# Substitutions in a minibinder against a cyanobacterial anti-sigma factor antagonist

The target is an anti-sigma factor antagonist from Cyanophyceae; the sequence shown may be one domain of it.

Target sequence: MTLTLEHQVILFQPQGRIDLEGGIALSEQMAQVTPQNHQLWIIDLTQVDFMDSSGLVSLVTGLKSARQSGCRLVLCGVQPPVRLVLELTHLDSVFEIFSCYEDIL

Starting binder, the first parent: SKKELKKRYKKEIKKNMKESLKEVKELIKKGDKDKKFTVIVFKETEDGDLALIPATVVKAKDIEEVLKELPENIYKLVLIPN

Here is the predicted structure of the unmutated complex.
Amino acid sequence: MTLTLEHQVILFQPQGRIDLEGGIALSEQMAQVTPQNHQLWIIDLTQVDFMDSSGLVSLVTGLKSARQSGCRLVLCGVQPPVRLVLELTHLDSVFEIFSCYEDIL
Amino acid sequence: SKKELKKRYKKEIKKNMKESLKEVKELIKKGDKDKKFTVIVFKETEDGDLALIPATVVKAKDIEEVLKELPENIYKLVLIPN
């Protein structure tokens, strides 16, 4: 007998800049979701063209919160400016990253 | 304003540090002292901006000593279990 767990996928699609203000906005959106074990949280960065250390606070805090709740958090659509920031901080090896949304499923 | 937002983060660092250490100490009491954590530290620059120290991996039993050696201008600490 095979047991299948139902997963809920939660998609966040920030736009523009994930700096101090953009990071706080993203954190507030994530805080509105009630975490449930085995959820998949996707942050689609396709429309994000800037990220700095202040924005990273929110991204990293979100990862911590998801893992504490038994949720899997992934990134996709990482553009070159943001990819450089993640590489310079070694966070590219900390986050699970996919090329696009379709590759996650 | 930038300064008011930074005040919010500064108040939160004391809480996050205490909660992070409590979590680690509970793991050590359960005998899971070799559990690895990614240690992520944000520090405040002289310009009032944030800089991130490149992430490192530390065992639960070593975290308290690592935290003692952090620079004085810590803005935020995040411990992520591996």
């Amino acid at each position: 007998m095979t047991l299948t767990l139902e997963h809920q996928v939660i998609l966040f699609q920030p736009q523009g800049r994930i700096d101090l203000e953009g990071g706080i906005a993203l954190s507030e959106q994530m805080a509105q979701v009630t975490p449930q074990n085995h959820q998949l949280w996707i942050i689609d960065l396709t429309q994000v063209d800037f990220m700095d250390s202040s924005g990273l606070v929110s991204l990293v805090t979100g990862l911590k919160s998801a893992r504490q709740s038994g949720c899997r958090l992934v990134l996709c659509g990482v553009q070159p400016p943001v990819r450089l920031v993640l590489e310079l901080t070694h966070l590219d090896s900390v986050f699970e990253i996919f090329s696009c949304y379709e590759d996650i499923l | 304003s930038k300064k008011e937002l930074k005040k919010r983060y500064k108040k939160e660092i004391k809480k996050n540090m205490k909660e992070s250490l409590k979590e680690v100490k509970e793991l050590i009491k359960k005998g899971d002292k070799d559990k690895k954590f990614t240690v992520i530290v944000f520090k405040e620059t002289e310009d009032g901006d944030l800089a991130l120290i490149p992430a490192t991996v530390v065992k639960a039993k070593d975290i308290e000593e690592v935290l003692k050696e952090l620079p004085e201008n810590i803005y935020k600490l995040v411990l992520i279990p591996n």

Nothing here was tested at the bench: the structures are computed, and every effect on binding is a model's prediction.

## Loop residue 55 and strand 1

The first candidate carries one substitution, A55S, in a binder loop. By the model it is about as likely to bind as the parent, so the parent stays. In the parent, A55 pairs backbone to backbone with target T89. S55 loses that hydrogen bond and only grazes target V94, while the binder's L52 newly packs against target L91. Serine is only slightly larger than alanine, which may be why so little changes overall.

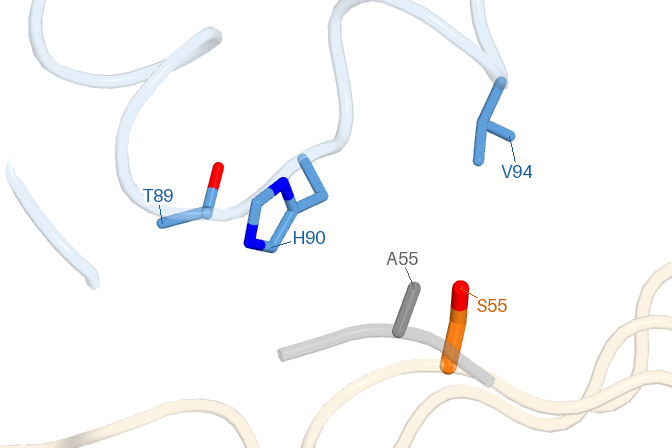
A55S, with the old side chain in gray, the new one in orange and target residues T89, H90 and V94 in blue. Only one of the repeated predictions is pictured each time, with dashes for its possible hydrogen bonds; some don't hold up in repeat predictions, and the text doesn't count them.

The next candidate has F42S, on strand 1. It is less likely to bind, by the model, and the parent is kept. F42 packs its aromatic ring against target L56 and V57. With S42, the model no longer settles on a clear placement for the binder. A likely reason is that serine is too small and too polar to replace the ring against these two hydrophobic residues.

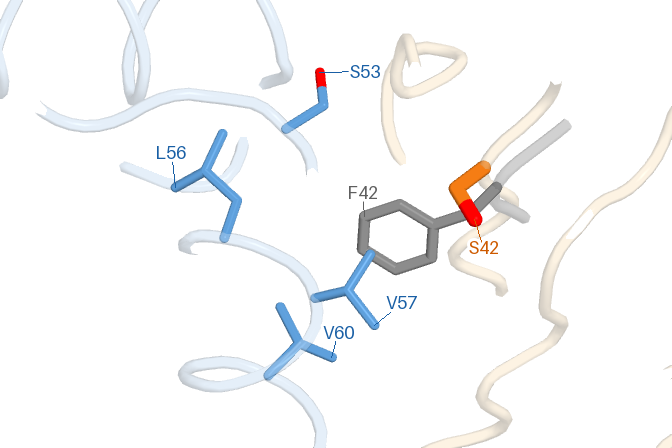
F42S beside target residues S53, L56, V57 and V60.

Two strand 1 substitutions come together in the following candidate, I40S and F42W. The predicted effect is negative, and the parent stands. I40 packs on target V60 and L91, and F42 on target L56 and V57; neither new residue has a reliable modelled position. Losing a hydrophobic side chain at 40 probably hurts, but the pair cannot be separated, so the tryptophan's share is unknown.

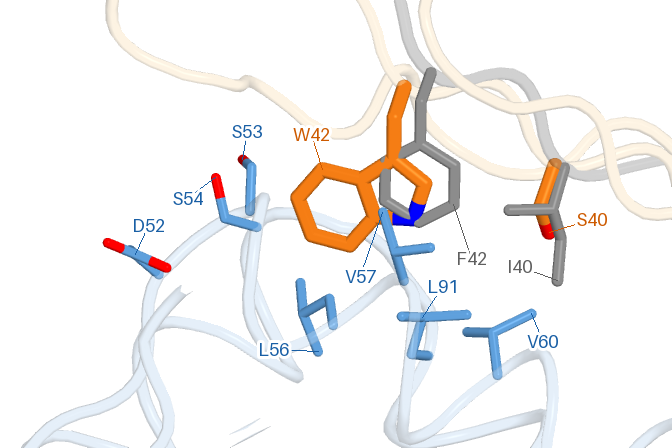
I40S and F42W, laid onto the earlier design's pose, near target residues D52, S53, S54, L56, V57, V60 and L91.

## Across helix 1 and strand 4

Three substitutions make up this candidate: Y9R on helix 1, F42Y on strand 1 and L79E on strand 4. Predicted binding is about level with the parent's, and the parent is unchanged. The binder sits differently on the target. Y9 had packed on target V57, whereas R9 has no lasting contact. Y42 now packs on target S53 and hydrogen-bonds to it, in place of F42's packing on L56 and V57. At 79, a backbone hydrogen bond to target K64 gives way to a salt bridge from E79 to the same lysine, as opposite charges allow. The new polar contacts may offset the lost packing.

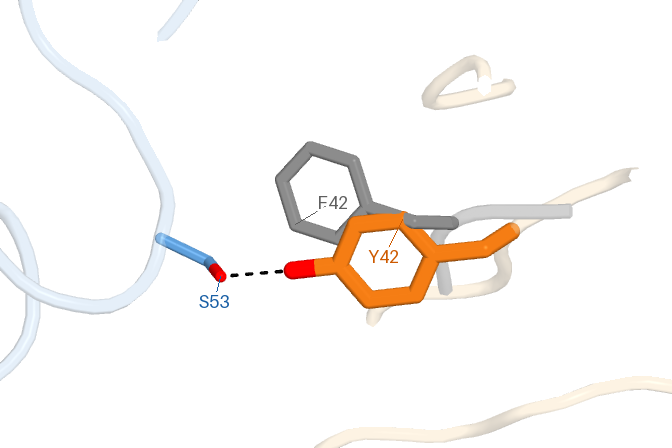
F42Y beside target residue S53, with the old binder laid onto the new pose.

Now Y9E on helix 1 is paired with I74G in a loop. The two together are predicted to boost binding, and this candidate becomes the parent. Y9 packs on target V57; E9 keeps that contact, adds L20 and S54, and hydrogen-bonds to S54. Residue 74 has no lasting target contact before or after. Elsewhere on helix 1, L5 gains packing on target E21, R8 a salt bridge with target E28, and I13 packing on target V57, while L50 and K76 each lose a contact. The broader contact along helix 1 plausibly helps, though the gain cannot be assigned to either substitution.

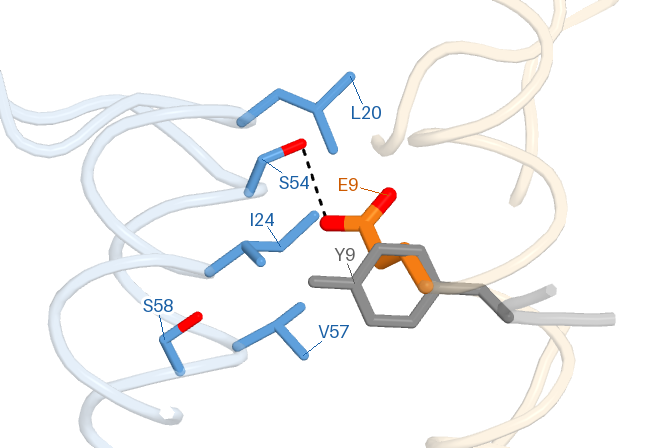
Y9E near target residues L20, I24, S54, V57 and S58.

A single substitution on strand 4 follows, L79P. The model predicts a loss, so the parent remains. L79 makes only slight contact with target K64, yet with P79 the binder has no dependable placement. Proline lacks the backbone N–H that a strand can use for hydrogen bonding, so the damage may lie in the strand itself more than in a lost side-chain contact.

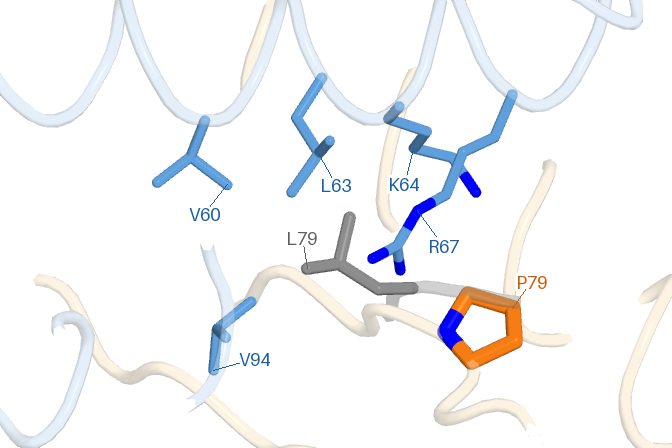
L79P near target residues V60, L63, K64, R67 and V94.

## Helix 1 against target V57 and K64

I13A is the only change in the next candidate, on helix 1. It is far less likely to bind, by the model, and the parent is retained. I13 packs on target V57; once it is alanine, the modelled complex loses its definition. Alanine is hydrophobic but much smaller, so the missing bulk against V57 is the probable cause.

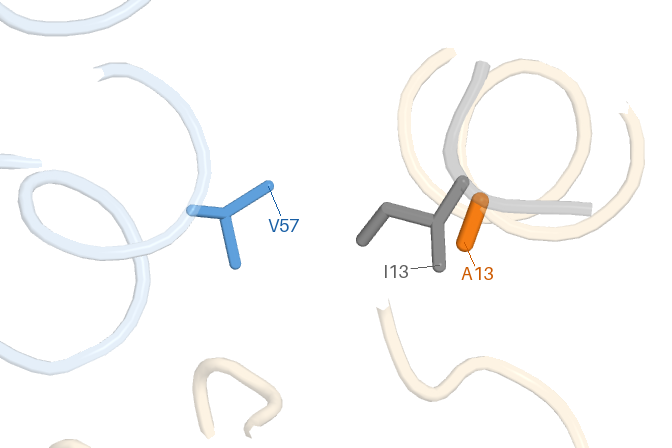
I13A beside target residue V57, with the variant laid onto the earlier design's pose.

At position 9, also on helix 1, E9L is tried alone. There is no clear predicted change, and the parent carries on. E9 packs on target L20, S54 and V57 and hydrogen-bonds to S54. L9 keeps S54 and V57 but gives up the hydrogen bond. K2 now packs on target L20 and P54 on target T89, while L52 leaves target S53. Leucine's hydrophobic packing seems to make up for the lost polar contact.

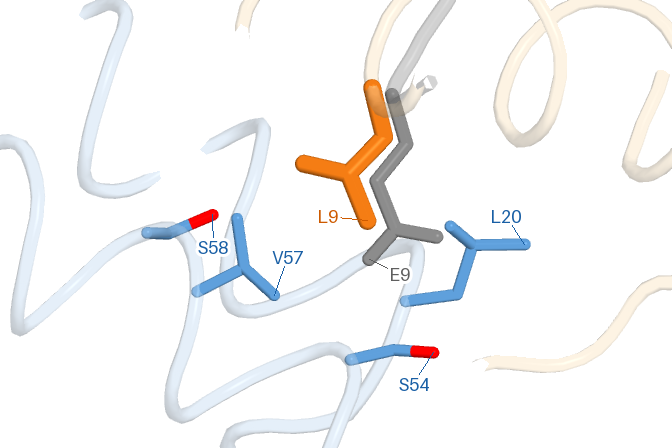
E9L near target residues L20, S54, V57 and S58.

S20T on helix 1 and L79V on strand 4 are combined next. The predicted loss is large, and the parent is kept. S20 hydrogen-bonds to target K64, and L79 lightly touches the same lysine; neither replacement can be placed with any certainty. Both swaps are conservative, and the contacts do not explain so large a drop.

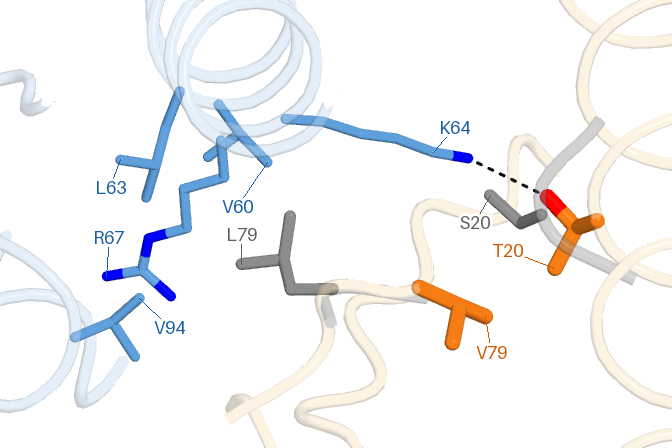
S20T and L79V near target residues V60, L63, K64, R67 and V94.

This candidate holds I13N and E23Q on helix 1, plus N82F near the end of the chain. Together they are predicted to diminish binding severely, and the parent stays. I13 packs on target V57, E23 forms a salt bridge with target K64 and a hydrogen bond with target Q68, and N82 hydrogen-bonds to target R67. None of the three replacements has a trustworthy position. A polar asparagine facing V57 is one likely contributor, since I13A alone is also predicted to be very harmful, but the shares of the other two are unresolved.

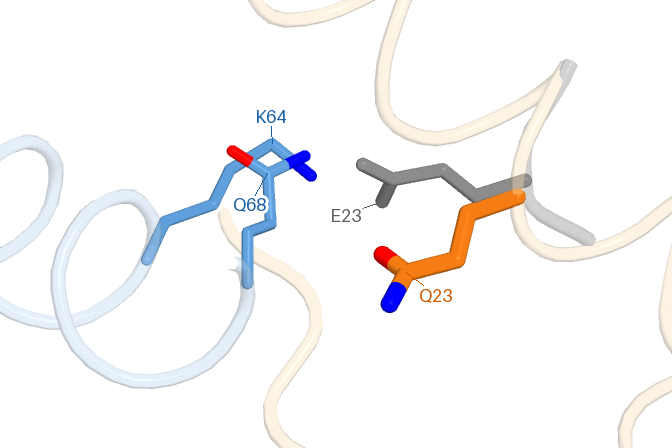
E23Q beside target residues K64 and Q68, with the variant laid onto the earlier design's pose.

K2N and S20A, both on helix 1, are tested as a pair. By the model this candidate is much less likely to bind, and the parent is not replaced. K2 only brushes target L20, while S20 hydrogen-bonds to target K64. The variant has no clear modelled placement. Alanine has no hydroxyl with which to keep the bond to K64, which may matter here, although K2N cannot be ruled out.

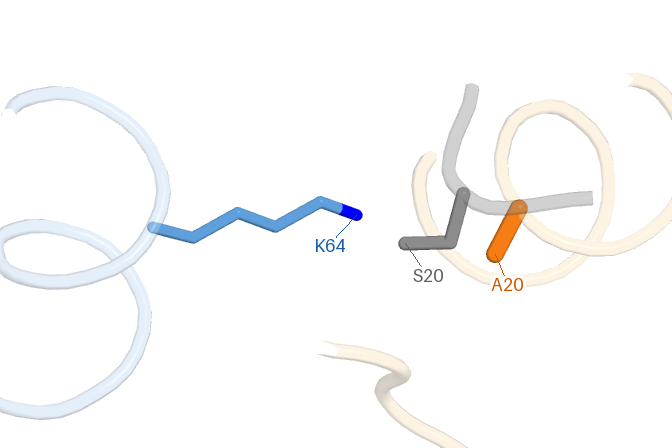
S20A beside target residue K64.

## Helix 1 and its neighbours on the sheet

E9S and E23Q on helix 1 join F42M on strand 1 in this candidate. Predicted binding holds steady, and so does the parent. S9 retains only a slight touch on target V57. Q23, being uncharged, loses the salt bridge to target K64 but keeps the hydrogen bond to target Q68. M42 packs on target V57 just as F42 does. That retained hydrophobic contact may help the set hold its level.

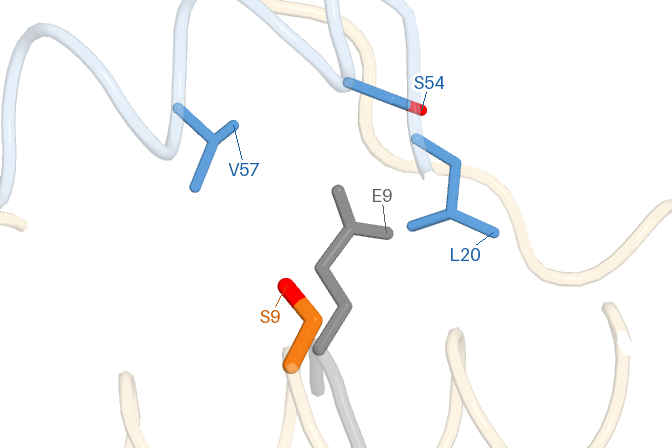
E9S near target residues L20, S54 and V57.

The next set is I13L on helix 1, F42Y on strand 1 and V78R on strand 4. The predicted effect is strongly negative, and the parent remains in place. I13 and F42 both pack on target V57, and V78 lies lightly against target K64. The model finds no settled arrangement for the variant. Arginine brings a positive charge close to the positively charged K64, a plausible source of trouble, but the three effects are not separated.

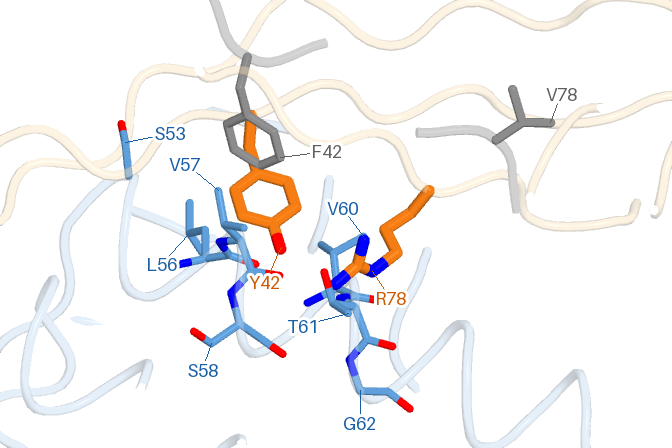
F42Y and V78R, laid onto the earlier design's pose, near target residues S53, L56, V57, S58, V60, T61 and G62.

E12M, on helix 1, comes alone. It is more likely to bind, by the model, and becomes the parent. E12 has no lasting target contact; M12 packs on target V57 and T61. The only listed loss is L52's packing on target S53. Exchanging a charged side chain for a hydrophobic one probably suits the ground beside V57.

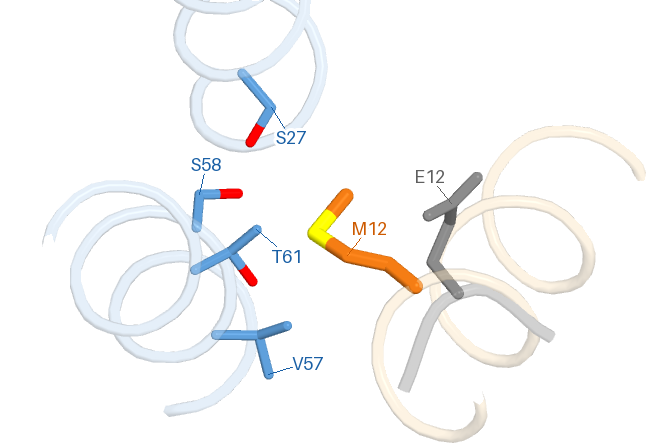
E12M near target residues S27, V57, S58 and T61.

E9Q and S20T on helix 1 are combined with A55S in the loop. A predicted loss results, and the parent is unchanged. Q9 still packs on target L20 and S54, adds V57, and hydrogen-bonds to the backbone of S54. T20 keeps the hydrogen bond to target K64. S55, however, loses backbone hydrogen bonds to target T89 and H90. E23's salt bridge to K64 also goes, as do backbone hydrogen bonds from L50 to target S53 and from L79 to K64. The loss of several polar links may outweigh the new packing of F42 and I80 on target V60, but no single substitution can be blamed.

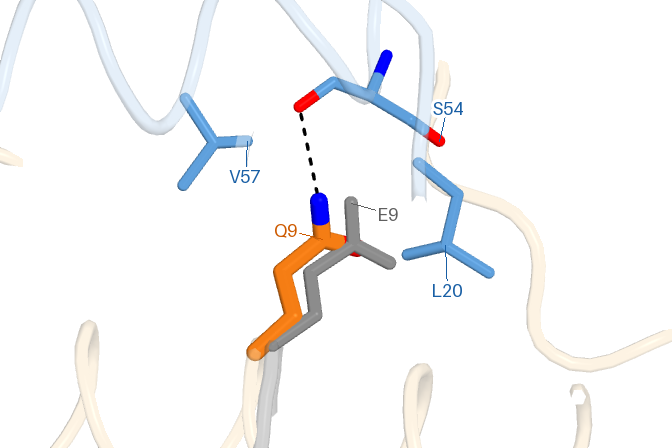
E9Q near target residues L20, S54 and V57.

One helix 1 substitution, K6Y, defines the following candidate. Binding is predicted to be far weaker, and the parent is kept. K6 packs on target L20, and so does Y6; F42 and L52 even gain contacts with target V60 and S53. The contacts do not explain this result.

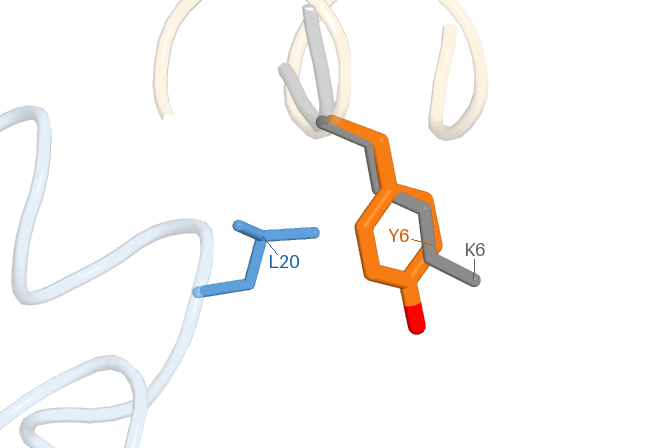
K6Y beside target residue L20.

## Strands 1 and 4 around target L91, V94 and L63

I40L returns to strand 1. The model predicts a gain, and this candidate becomes the parent. I40 packs on target V60 and L91; L40 keeps L91 and exchanges V60 for T89. F42, A55 and I80 pick up packing on target S53, T89 and V60, while N16, E23 and P54 lose contacts, including E23's salt bridge to target K64. Leucine is as hydrophobic a partner as isoleucine but differently shaped, and that shape may fit better here.

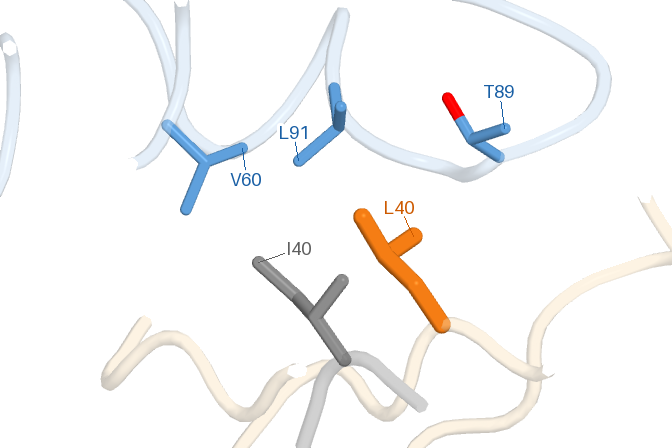
I40L near target residues V60, T89 and L91.

T38V on strand 1 is joined by V78L and P81L on strand 4. Together they are predicted to improve binding, and the trio is carried forward in the new parent. T38 only skims target T89, H90, L91 and V94, whereas V38 packs on V94. V78 touches target V57 and V60 lightly; L78 packs on V57. P81 offers a backbone hydrogen bond to target R67, which L81 replaces with packing on target L63 and K64. N16 gains contact with target T61, and E23 regains its salt bridge, while L40 and F42 give up some packing. More hydrophobic surface against hydrophobic target residues is the likely benefit, with credit shared among the three.

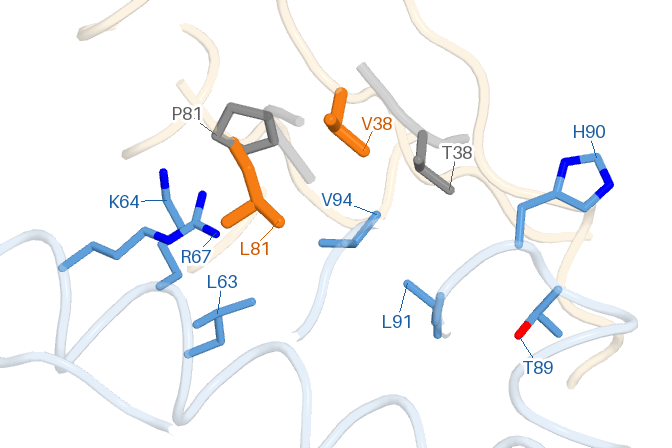
T38V and P81L near target residues L63, K64, R67, T89, H90, L91 and V94.

L81Q then changes strand 4 on its own. The predicted effect is negative, and the parent stays. L81 packs on target L63 and K64; Q81 instead packs on target S93 and hydrogen-bonds to it. E23 loses its hydrogen bond to target Q68. Polar glutamine is probably a poorer match than leucine for the surface around L63.

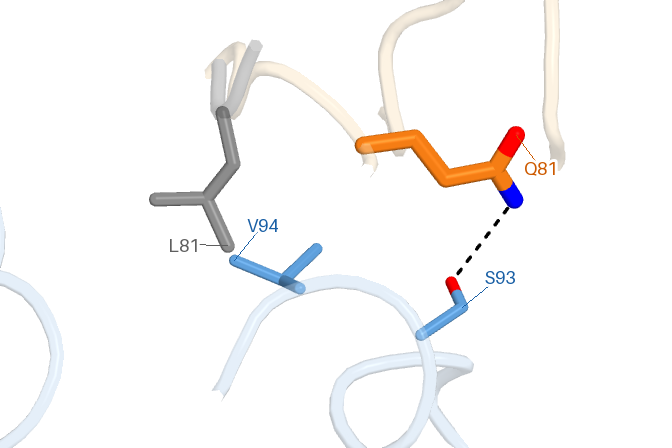
L81Q near target residues S93 and V94, with the old binder laid onto the new pose.

The best design overall is therefore the parent that carries Y9E, E12M, T38V, I40L, I74G, V78L and P81L. By the model it is far more likely to bind than the starting binder.

Best design: SKKELKKREKKMIKKNMKESLKEVKELIKKGDKDKKFVVLVFKETEDGDLALIPATVVKAKDIEEVLKELPENGYKLLLILN

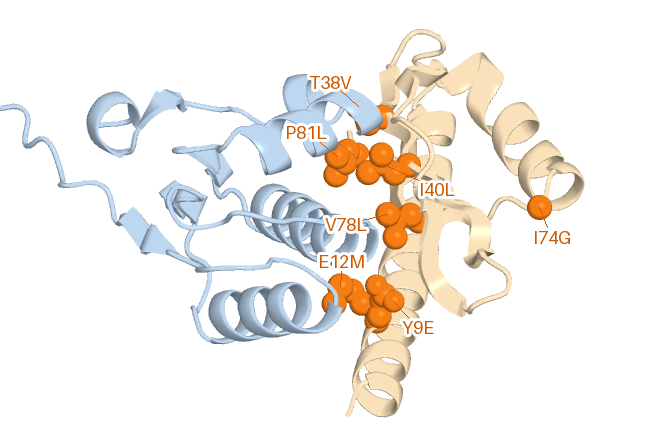
The whole complex of the best design, with the target in pale blue, the binder in pale orange and the side chains that differ from the start as orange spheres.

## What this target wants from a binder

The predictions favor a hydrophobic stripe on helix 1 facing target V57 and T61. Position 13 is the most sensitive: isoleucine is favored, alanine alone is very costly, and asparagine and leucine appear only in sets that fare badly. Methionine at 12 is favored over glutamate. Position 6 favors lysine over tyrosine, for reasons the contacts do not show. Position 9 is more forgiving: glutamate and leucine score alike in prediction.

Near target K64 and Q68, polar side chains at 20 and 23 make useful-looking contacts, but their value is uncertain. Changes at 20 occur only in sets with predicted losses, and glutamine at 23 appears in one set that holds level and one that does not.

On the strands, the predictions favor leucine at 40, facing target L91, and a bulky hydrophobic residue at 42, where serine is costly. Leucine at 81 is favored over glutamine against target L63. Valine at 38 and leucine at 78 look suitable, but they arrived together with L81. Serine at 55 costs nothing noticeable by itself.

What to avoid, on these predictions, is a small or polar residue where the binder meets V57, and proline at 79. An arginine at 78, near K64, is also doubtful, though it was modelled only in company.